# A nanobody against a Phyllobacteriaceae dihydrofolate reductase

A leucine in a short helix near the C-terminus of this Phyllobacteriaceae dihydrofolate reductase meets the starting nanobody in two ways, offering its side chain for packing and its backbone for a hydrogen bond.

Target sequence: MKHTVVRVMCAIGQSGQLGLDGGLPWEGNRAPIYRADVARFFELTRGHVLLAGPKTIASVPDYARTDRELVVVRSSMDPEETLSRFAGRIVFIGGGPPVWDAYARFVSHWDITRLPYDGPADRWFNPNWLLGKT

Starting nanobody: EVQLVESGGGLVQPGGSLRLSCTASGMISSLNLMGWYRQAPGNQRELAATILGGGGTNYADSVKGRFTISRDKNTVYLQMNSLKPEDTAVYYCHLVLVPRGQPQVEYWGQGTQVTVSS

Computed backbone of the complex, before any changes:
């Protein structure tokens, strides 16, 4: 009777900016709004499953590694089979973009924060993810 | 309750142009995706173009370079140039609300006919 609840939390810039040089476009920006976004992410994902690519999981700070279940996914893993292992849980898909491409069709809720960032990026939010497509 | 009011369909010759518009009535304060789907006789409804509020666009391969989606707050436009008979379809306005911390909500327009015929 239980199924896996699949969610995404992410942040985008004013033009949909999502990444730059393998990290966040606003990486290193100490303004309170960016730091608050990170804090909200780890507060709301506490106690749940965080499923993401290897680089994203490696970037999880030490304080957030013991109060949630961290799961690394690779392109060889089947998304539906992988998600079935977490019945009765809430699974947050932590990106990056290739992981969201593979899991978007299973996501029931996108929690997206728009940040005031209006600078360069090399990854952008894909509107098709909201439609369960790639 | 949000209502979608569409306009701009009609009959046009091959190579011609049309501009569709759709206005979402009501108060919308959340992130939202607006777009256009189309359904030709005998086919399934397919995505033509989408635009995220303050963000990116996406187009079906069959319309890239000929169609341009744009928006001004709660009104979305589809500029359709170099129209072909294959573009003949009912075009539906689509709105997806993406409220922070809440489930998505979808709305559809009633559709507007676009006919490309000599």
């Amino acid at each position: 009777m239980k199924h896996t609840v699949v969610r995404v939390m992410c942040a985008i810039g004013q033009s949909g900016q999502l990444g730059l040089d393998g990290g966040l476009p606003w990486e290193g920006n100490r303004a309170p709004i960016y730091r608050a976004d990170v804090a909200r992410f780890f507060e709301l994902t506490r106690g749940h499953v965080l499923l993401a690519g290897p680089k994203t999981i490696a970037s999880v700070p030490d304080y957030a590694r013991t109060d949630r279940e961290l799961v690394v996914v690779r392109s060889s893993m089947d998304p539906e089979e992988t998600l079935s292992r977490f019945a009765g849980r809430i699974v947050f898909i932590g990106g990056g973009p290739p992981v969201w491409d593979a899991y978007a069709r299973f996501v029931s809720h996108w929690d997206i924060t728009r940040l005031p960032y209006d600078g360069p990026a090399d990854r952008w939010f894909n509107p098709n993810w909201l439609l369960g497509k790639t | 309750e949000v209502q979608l009011v569409e306009s701009g369909g009609g009959l046009v010759q091959p190579g011609g142009s049309l501009r569709l518009s759709c206005t979402a009535s009501g108060m919308i304060s959340s992130l939202n995706l607006m777009g256009w789907y189309r359904q030709a006789p005998g086919n399934q409804r397919e995505l033509a173009a989408t635009i995220l509020g303050g963000g990116g666009t996406n187009y079906a391969d069959s319309v890239k370079g000929r169609f341009t989606i744009s928006r001004d707050k709660n009104t979305v436009y589809l500029q359709m140039n170099s129209l072909k008979p294959e573009d003949t379809a009912v075009y539906y306005c689509h709105l997806v609300l993406v409220p922070r911390g809440q489930p998505q909500v979808e709305y559809w327009g009633q559709g507007t006919q676009v006919t490309v015929s000599s």

That leucine is target Leu130; numbering runs sequentially along each chain, not by an antibody scheme. Every structure and effect described here is computed rather than measured. Each variant is compared with the working design, the best so far.

## The helix and the neighbouring strand

The predicted effect of p.Leu52Tyr with p.Val96Ala on binding is strongly detrimental. In the starting nanobody, Leu52 of CDR2 rests against target Phe125, while Val96 of CDR3 only grazes target Leu131. The variant cannot be placed reliably. A bulky phenol may crowd the interface, or alanine may leave a gap, but the two effects cannot be separated.

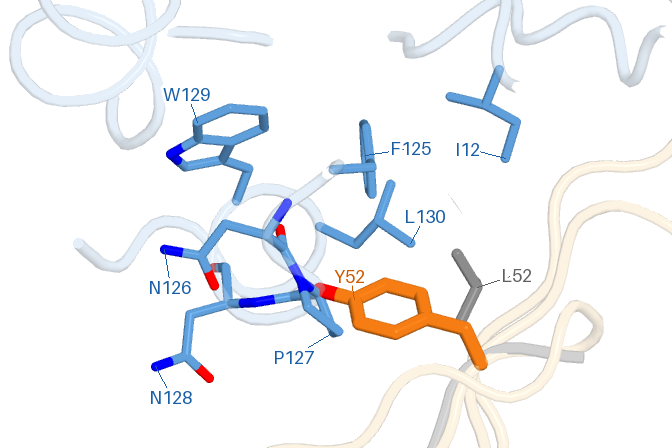
The p.Leu52Tyr change overlaid on the earlier pose near target Phe125 and Pro127, with the old side chain gray, the new one orange and target residues blue. In every panel, a dashed line is a polar contact in that particular model; the description keeps to bonds found in a majority of the models.

For p.Thr50Tyr with p.Arg100Met, modelled binding worsens sharply. Binder Thr50 brushes target Pro127, Asn128 and Leu131, and binder Arg100 hydrogen-bonds to target Thr113 while lying against the similarly charged Arg40. No dependable pose emerges. Tyrosine may be too large beside the helix, and methionine cannot replace arginine as a hydrogen-bond donor.

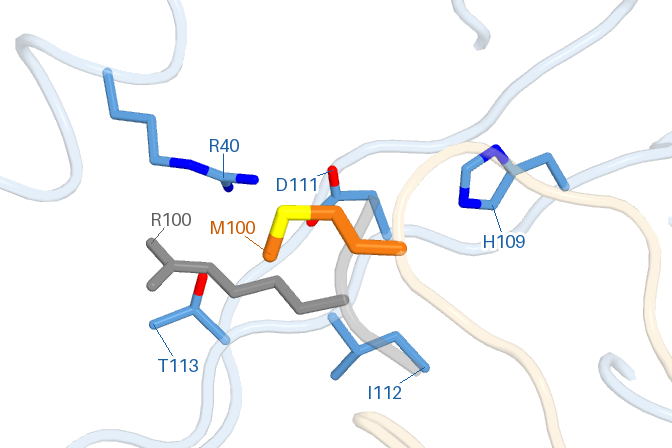
The p.Arg100Met change overlaid on the earlier pose near target Arg40, Asp111 and Thr113.

The affinity of the p.Pro99Val and p.Pro103Leu variant probably sinks far below that of the working design. These CDR3 prolines only skim target Trp110 and His109, respectively, yet without them the binding mode becomes uncertain. Proline restricts the backbone, so one or both may help shape the loop.

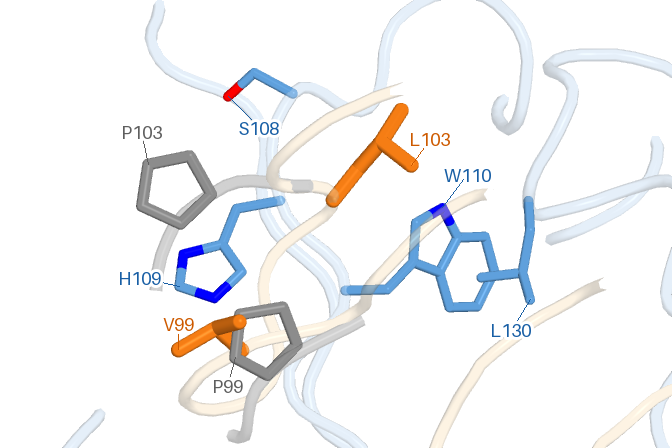
The p.Pro99Val and p.Pro103Leu changes overlaid on the earlier pose near target His109 and Trp110.

## CDR2 around target Pro127

The p.Gly56Ile variant is expected to bind more avidly than the working design. Binder Gly56 scarcely reaches target Pro127, whereas isoleucine nestles against that ring and against target Ser15 and Gly16. The branched side chain plausibly covers surface that glycine leaves open. Elsewhere, binder Leu52 gains contact with target Leu130, and binder Asn58 loses its packing against target Asn128. The change is carried forward.

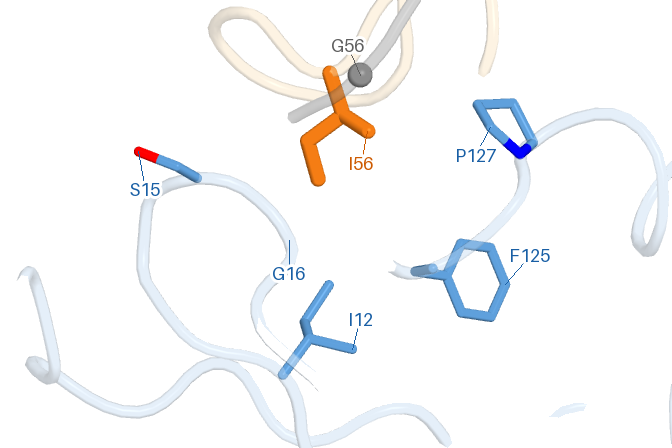
The p.Gly56Ile change beside target Ser15, Gly16 and Pro127.

With p.Thr50Asp, the nanobody's predicted hold on the target is much looser. Aspartate retains threonine's faint contacts with target Pro127 and Leu131 and loses the one with Asn128, which hardly explains so large an effect. Partly burying a carboxylate beside nonpolar residues may be the cost.

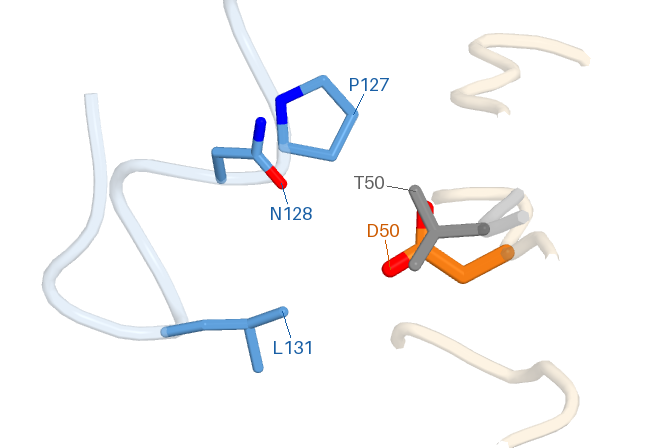
The p.Thr50Asp change beside target Pro127, Asn128 and Leu131.

## CDR3 and CDR1, from strand to helix

Together, p.Val98Ile and p.Pro103His have a very unfavorable effect on computed binding. Binder residue 98 still leans on target Leu130, and the new histidine hydrogen-bonds to the backbone of target Ser108. Binder Gln104, however, gives up its bond to the target Leu130 backbone and settles against target His109. The loop may be shifting into a poorer fit.

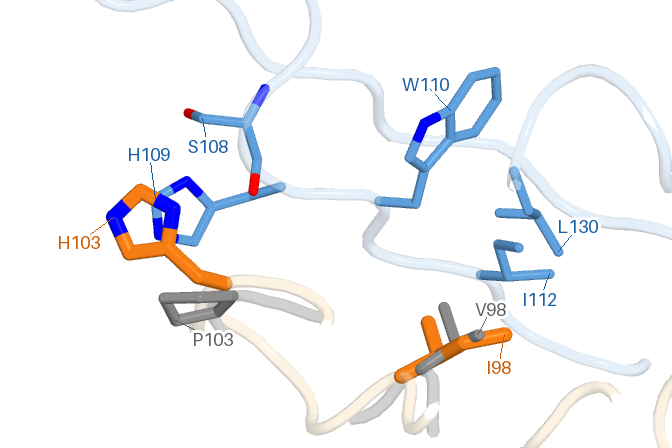
The p.Val98Ile and p.Pro103His changes near target Ser108, His109 and Leu130.

For p.Arg100Asp, predicted binding worsens greatly. In the working design, binder Arg100 forms a salt bridge with target Asp111 and a hydrogen bond with target Thr113. Nearby target Arg40 might seem to invite an acid, but aspartate makes no lasting contact. It is probably too short, and target Asp111 may repel it.

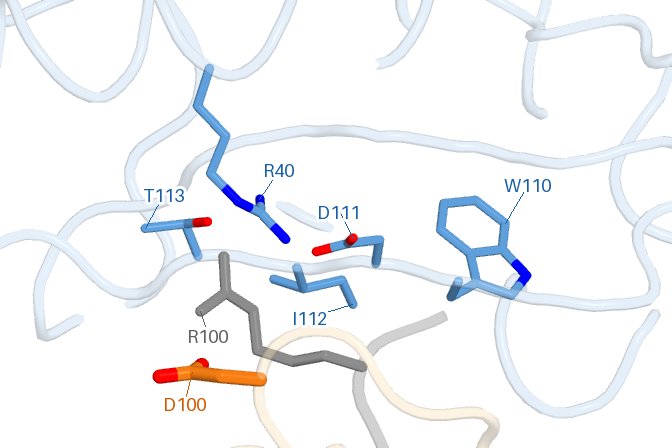
The p.Arg100Asp change near target Arg40, Asp111 and Thr113.

The p.Val96Asp variant's modelled affinity falls far below that of the working design. Binder Val96 makes only glancing contact with target Leu131, yet the aspartate variant has no well-defined placement. A charge here may disturb the base of CDR3 or be costly to strip of water.

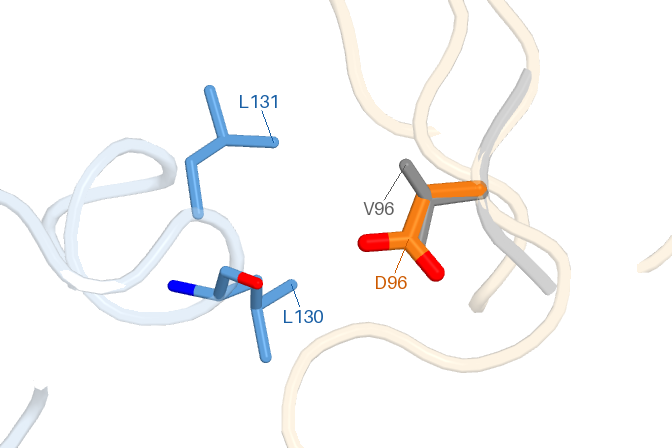
The p.Val96Asp change overlaid on the earlier pose near target Leu130 and Leu131.

The variant carrying p.Gln102Asn and p.Gln104Leu is expected to bind less avidly than the working design. Binder residue 102 stays peripheral, grazing target His109 before and Ser108 through Trp110 after. Binder Leu104 lies against target Trp110 but cannot make glutamine's hydrogen bond to the target Leu130 backbone, which may be a poor trade.

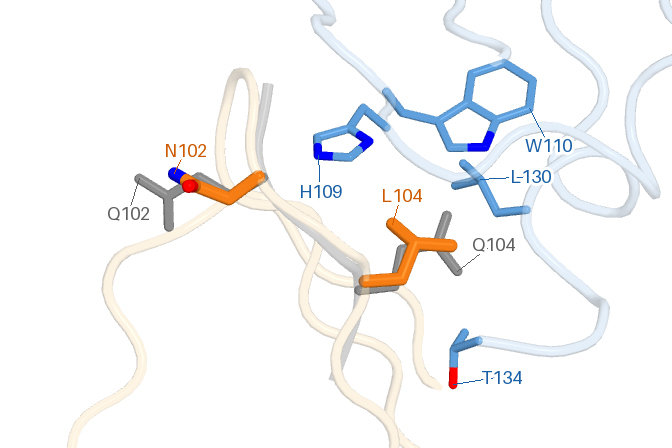
The p.Gln102Asn and p.Gln104Leu changes near target His109, Trp110 and Leu130.

The p.Leu33Asp change leaves the predicted grip far looser. Leu33 of CDR1 sits against target Leu131, and with aspartate no convincing complex forms. The likely reason is that a charge replaces a hydrophobic contact between two leucines.

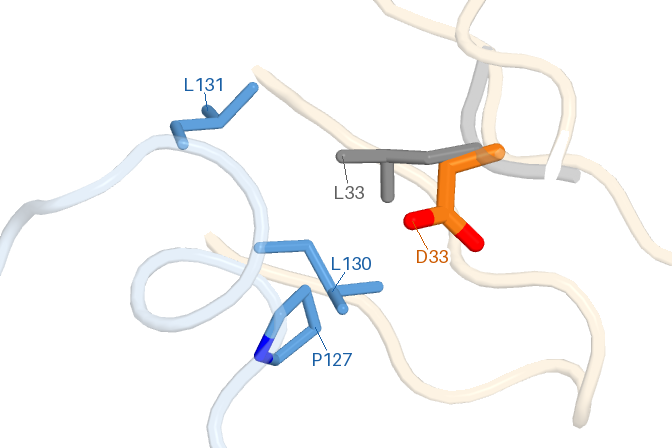
The p.Leu33Asp change overlaid on the earlier pose near target Pro127, Leu130 and Leu131.

## The helix and its surrounding loops

The computed effect of p.Asn58Tyr with p.Leu97Asn on binding is favorable. Binder Asn58 touches target Pro127 and hydrogen-bonds to target Asn128; tyrosine gives up that bond and packs against both. Binder residue 97 has no persistent target contact in either form, so the aromatic ring is the more obvious explanation, though it is not tested alone.

Elsewhere, binder Leu33 and Thr50 gain packing against target Pro127 and Leu131, respectively, and binder Gly53 gains a backbone hydrogen bond to target Arg114. Binder Leu52 and Ile56 lose contact with target Leu130 and Gly16, respectively, and binder Arg100 loses its salt bridge. Both changes are kept.

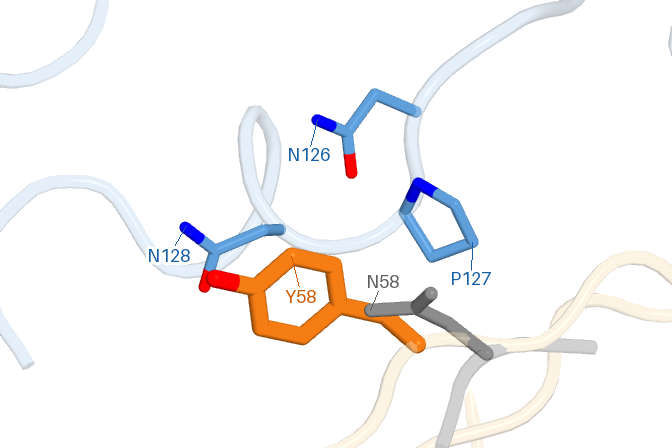
The p.Asn58Tyr change beside target Asn126, Pro127 and Asn128.

With p.Leu52Pro and p.Tyr58Ser, predicted binding deteriorates severely. Binder Leu52 and Tyr58 together cover target Phe125, Pro127 and Asn128, and the variant finds no reliable pose. Serine offers much less surface, and proline may distort CDR2.

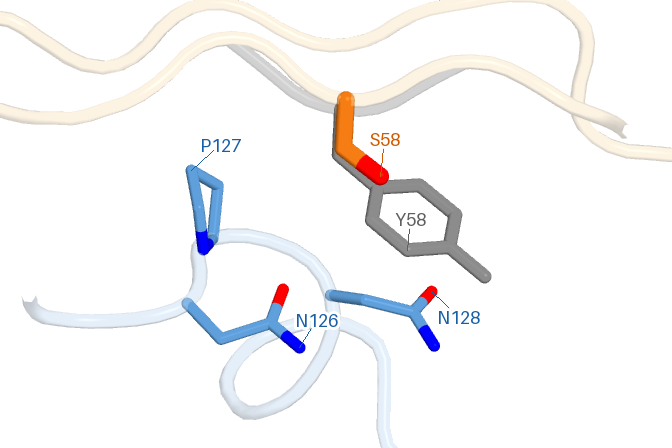
The p.Tyr58Ser change overlaid on the earlier pose near target Asn126, Pro127 and Asn128.

The affinity of the p.Gly55Arg and p.Gln104Lys variant is predicted to rise above that of the working design. Where binder Gly55 has no stable contact, arginine lies along target Gln14, hydrogen-bonds to Ser15 and forms a salt bridge with Asp118. Binder Gln104 bonds to the target backbone at Trp110 and Leu130; lysine does so at Leu130 and Gly132 and also rests against target Thr134. Both long, basic side chains seem suited to these polar edges, and either could account for the gain.

Binder Leu52 also picks up target Pro127 and Leu130, binder Ile56 exchanges target Trp124 for Gly16, and binder Arg100 loses packing against target Arg40 and Thr113. Both changes join the working design.

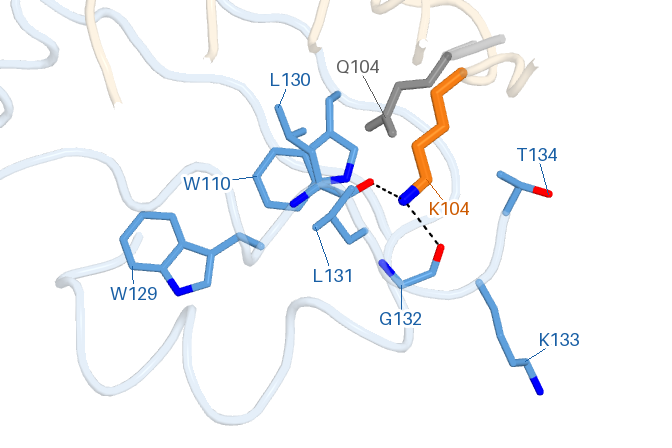
The p.Gln104Lys change near target Trp110, Leu130, Gly132 and Thr134.

On this background, the p.Leu33Asp variant is expected to bind far less avidly than the working design. Binder Leu33 now touches target Pro127, Leu130 and Leu131, and aspartate again leaves the pose unresolved. The added contacts elsewhere apparently cannot offset a charge in this nonpolar patch.

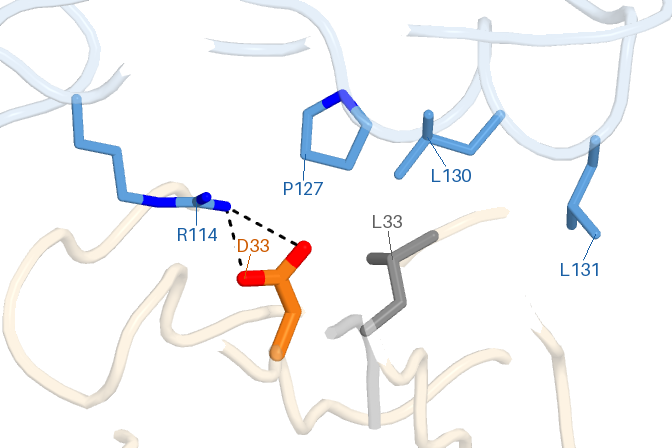
The p.Leu33Asp change near target Pro127, Leu130 and Leu131.

Combining p.Leu52Phe with p.Lys104Pro leaves the modelled hold looser. Phenylalanine keeps leucine's contacts with target Phe125, Pro127 and Leu130 and adds Ile112, while binder Arg100 returns against target Arg40. Proline meets target Trp110 but forfeits lysine's two hydrogen bonds and its contact with target Thr134. Those losses may outweigh the new packing, though phenylalanine could also be at fault.

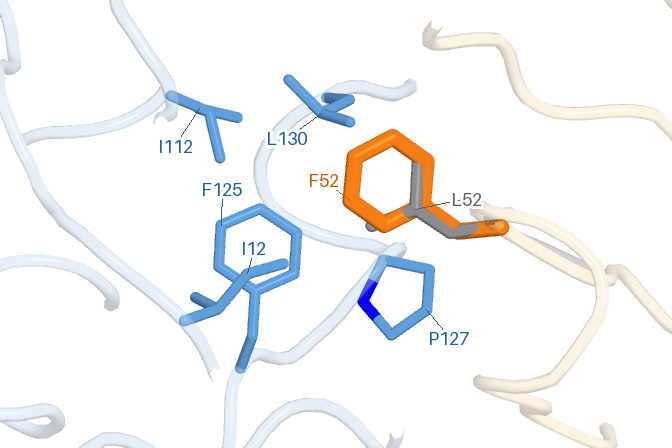
The p.Leu52Phe change among target Ile112, Phe125, Pro127 and Leu130.

## The whole interface

The best design carries p.Gly55Arg, p.Gly56Ile, p.Asn58Tyr, p.Leu97Asn and p.Gln104Lys. Its interface is modelled with confidence, and its predicted binding is far better than that of the starting nanobody.

Final sequence: EVQLVESGGGLVQPGGSLRLSCTASGMISSLNLMGWYRQAPGNQRELAATILGGRITYYADSVKGRFTISRDKNTVYLQMNSLKPEDTAVYYCHLVNVPRGQPKVEYWGQGTQVTVSS

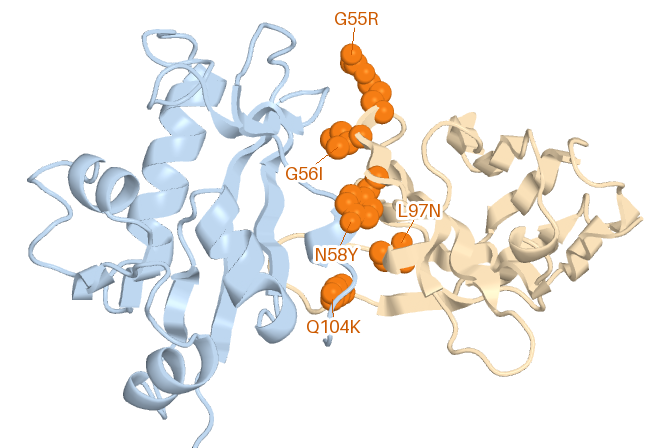
The final complex, with the target pale blue, the binder pale orange and side chains that differ from the start as orange spheres.

The predictions favor a nonpolar centre, with binder Leu33, Leu47, Leu52 and Val98 covering target Phe125, Pro127, Leu130 and Leu131, and binder Leu31 on target Ile112. A branched hydrophobic residue at binder position 56 extends that patch, as probably does an aromatic ring at 58.

At the edges they favor long hydrogen-bond donors: binder Arg100 for target Asp111 and Thr113 and, on the evidence of a paired change, binder Arg55 for target Ser15 and Asp118 with binder Lys104 for the backbone at the helix's end.

They argue against aspartate at binder positions 33, 50, 96 and 100. Less certainly, since these changes come in pairs, they also discourage replacing the CDR3 prolines or giving binder position 104 a side chain that cannot donate a hydrogen bond.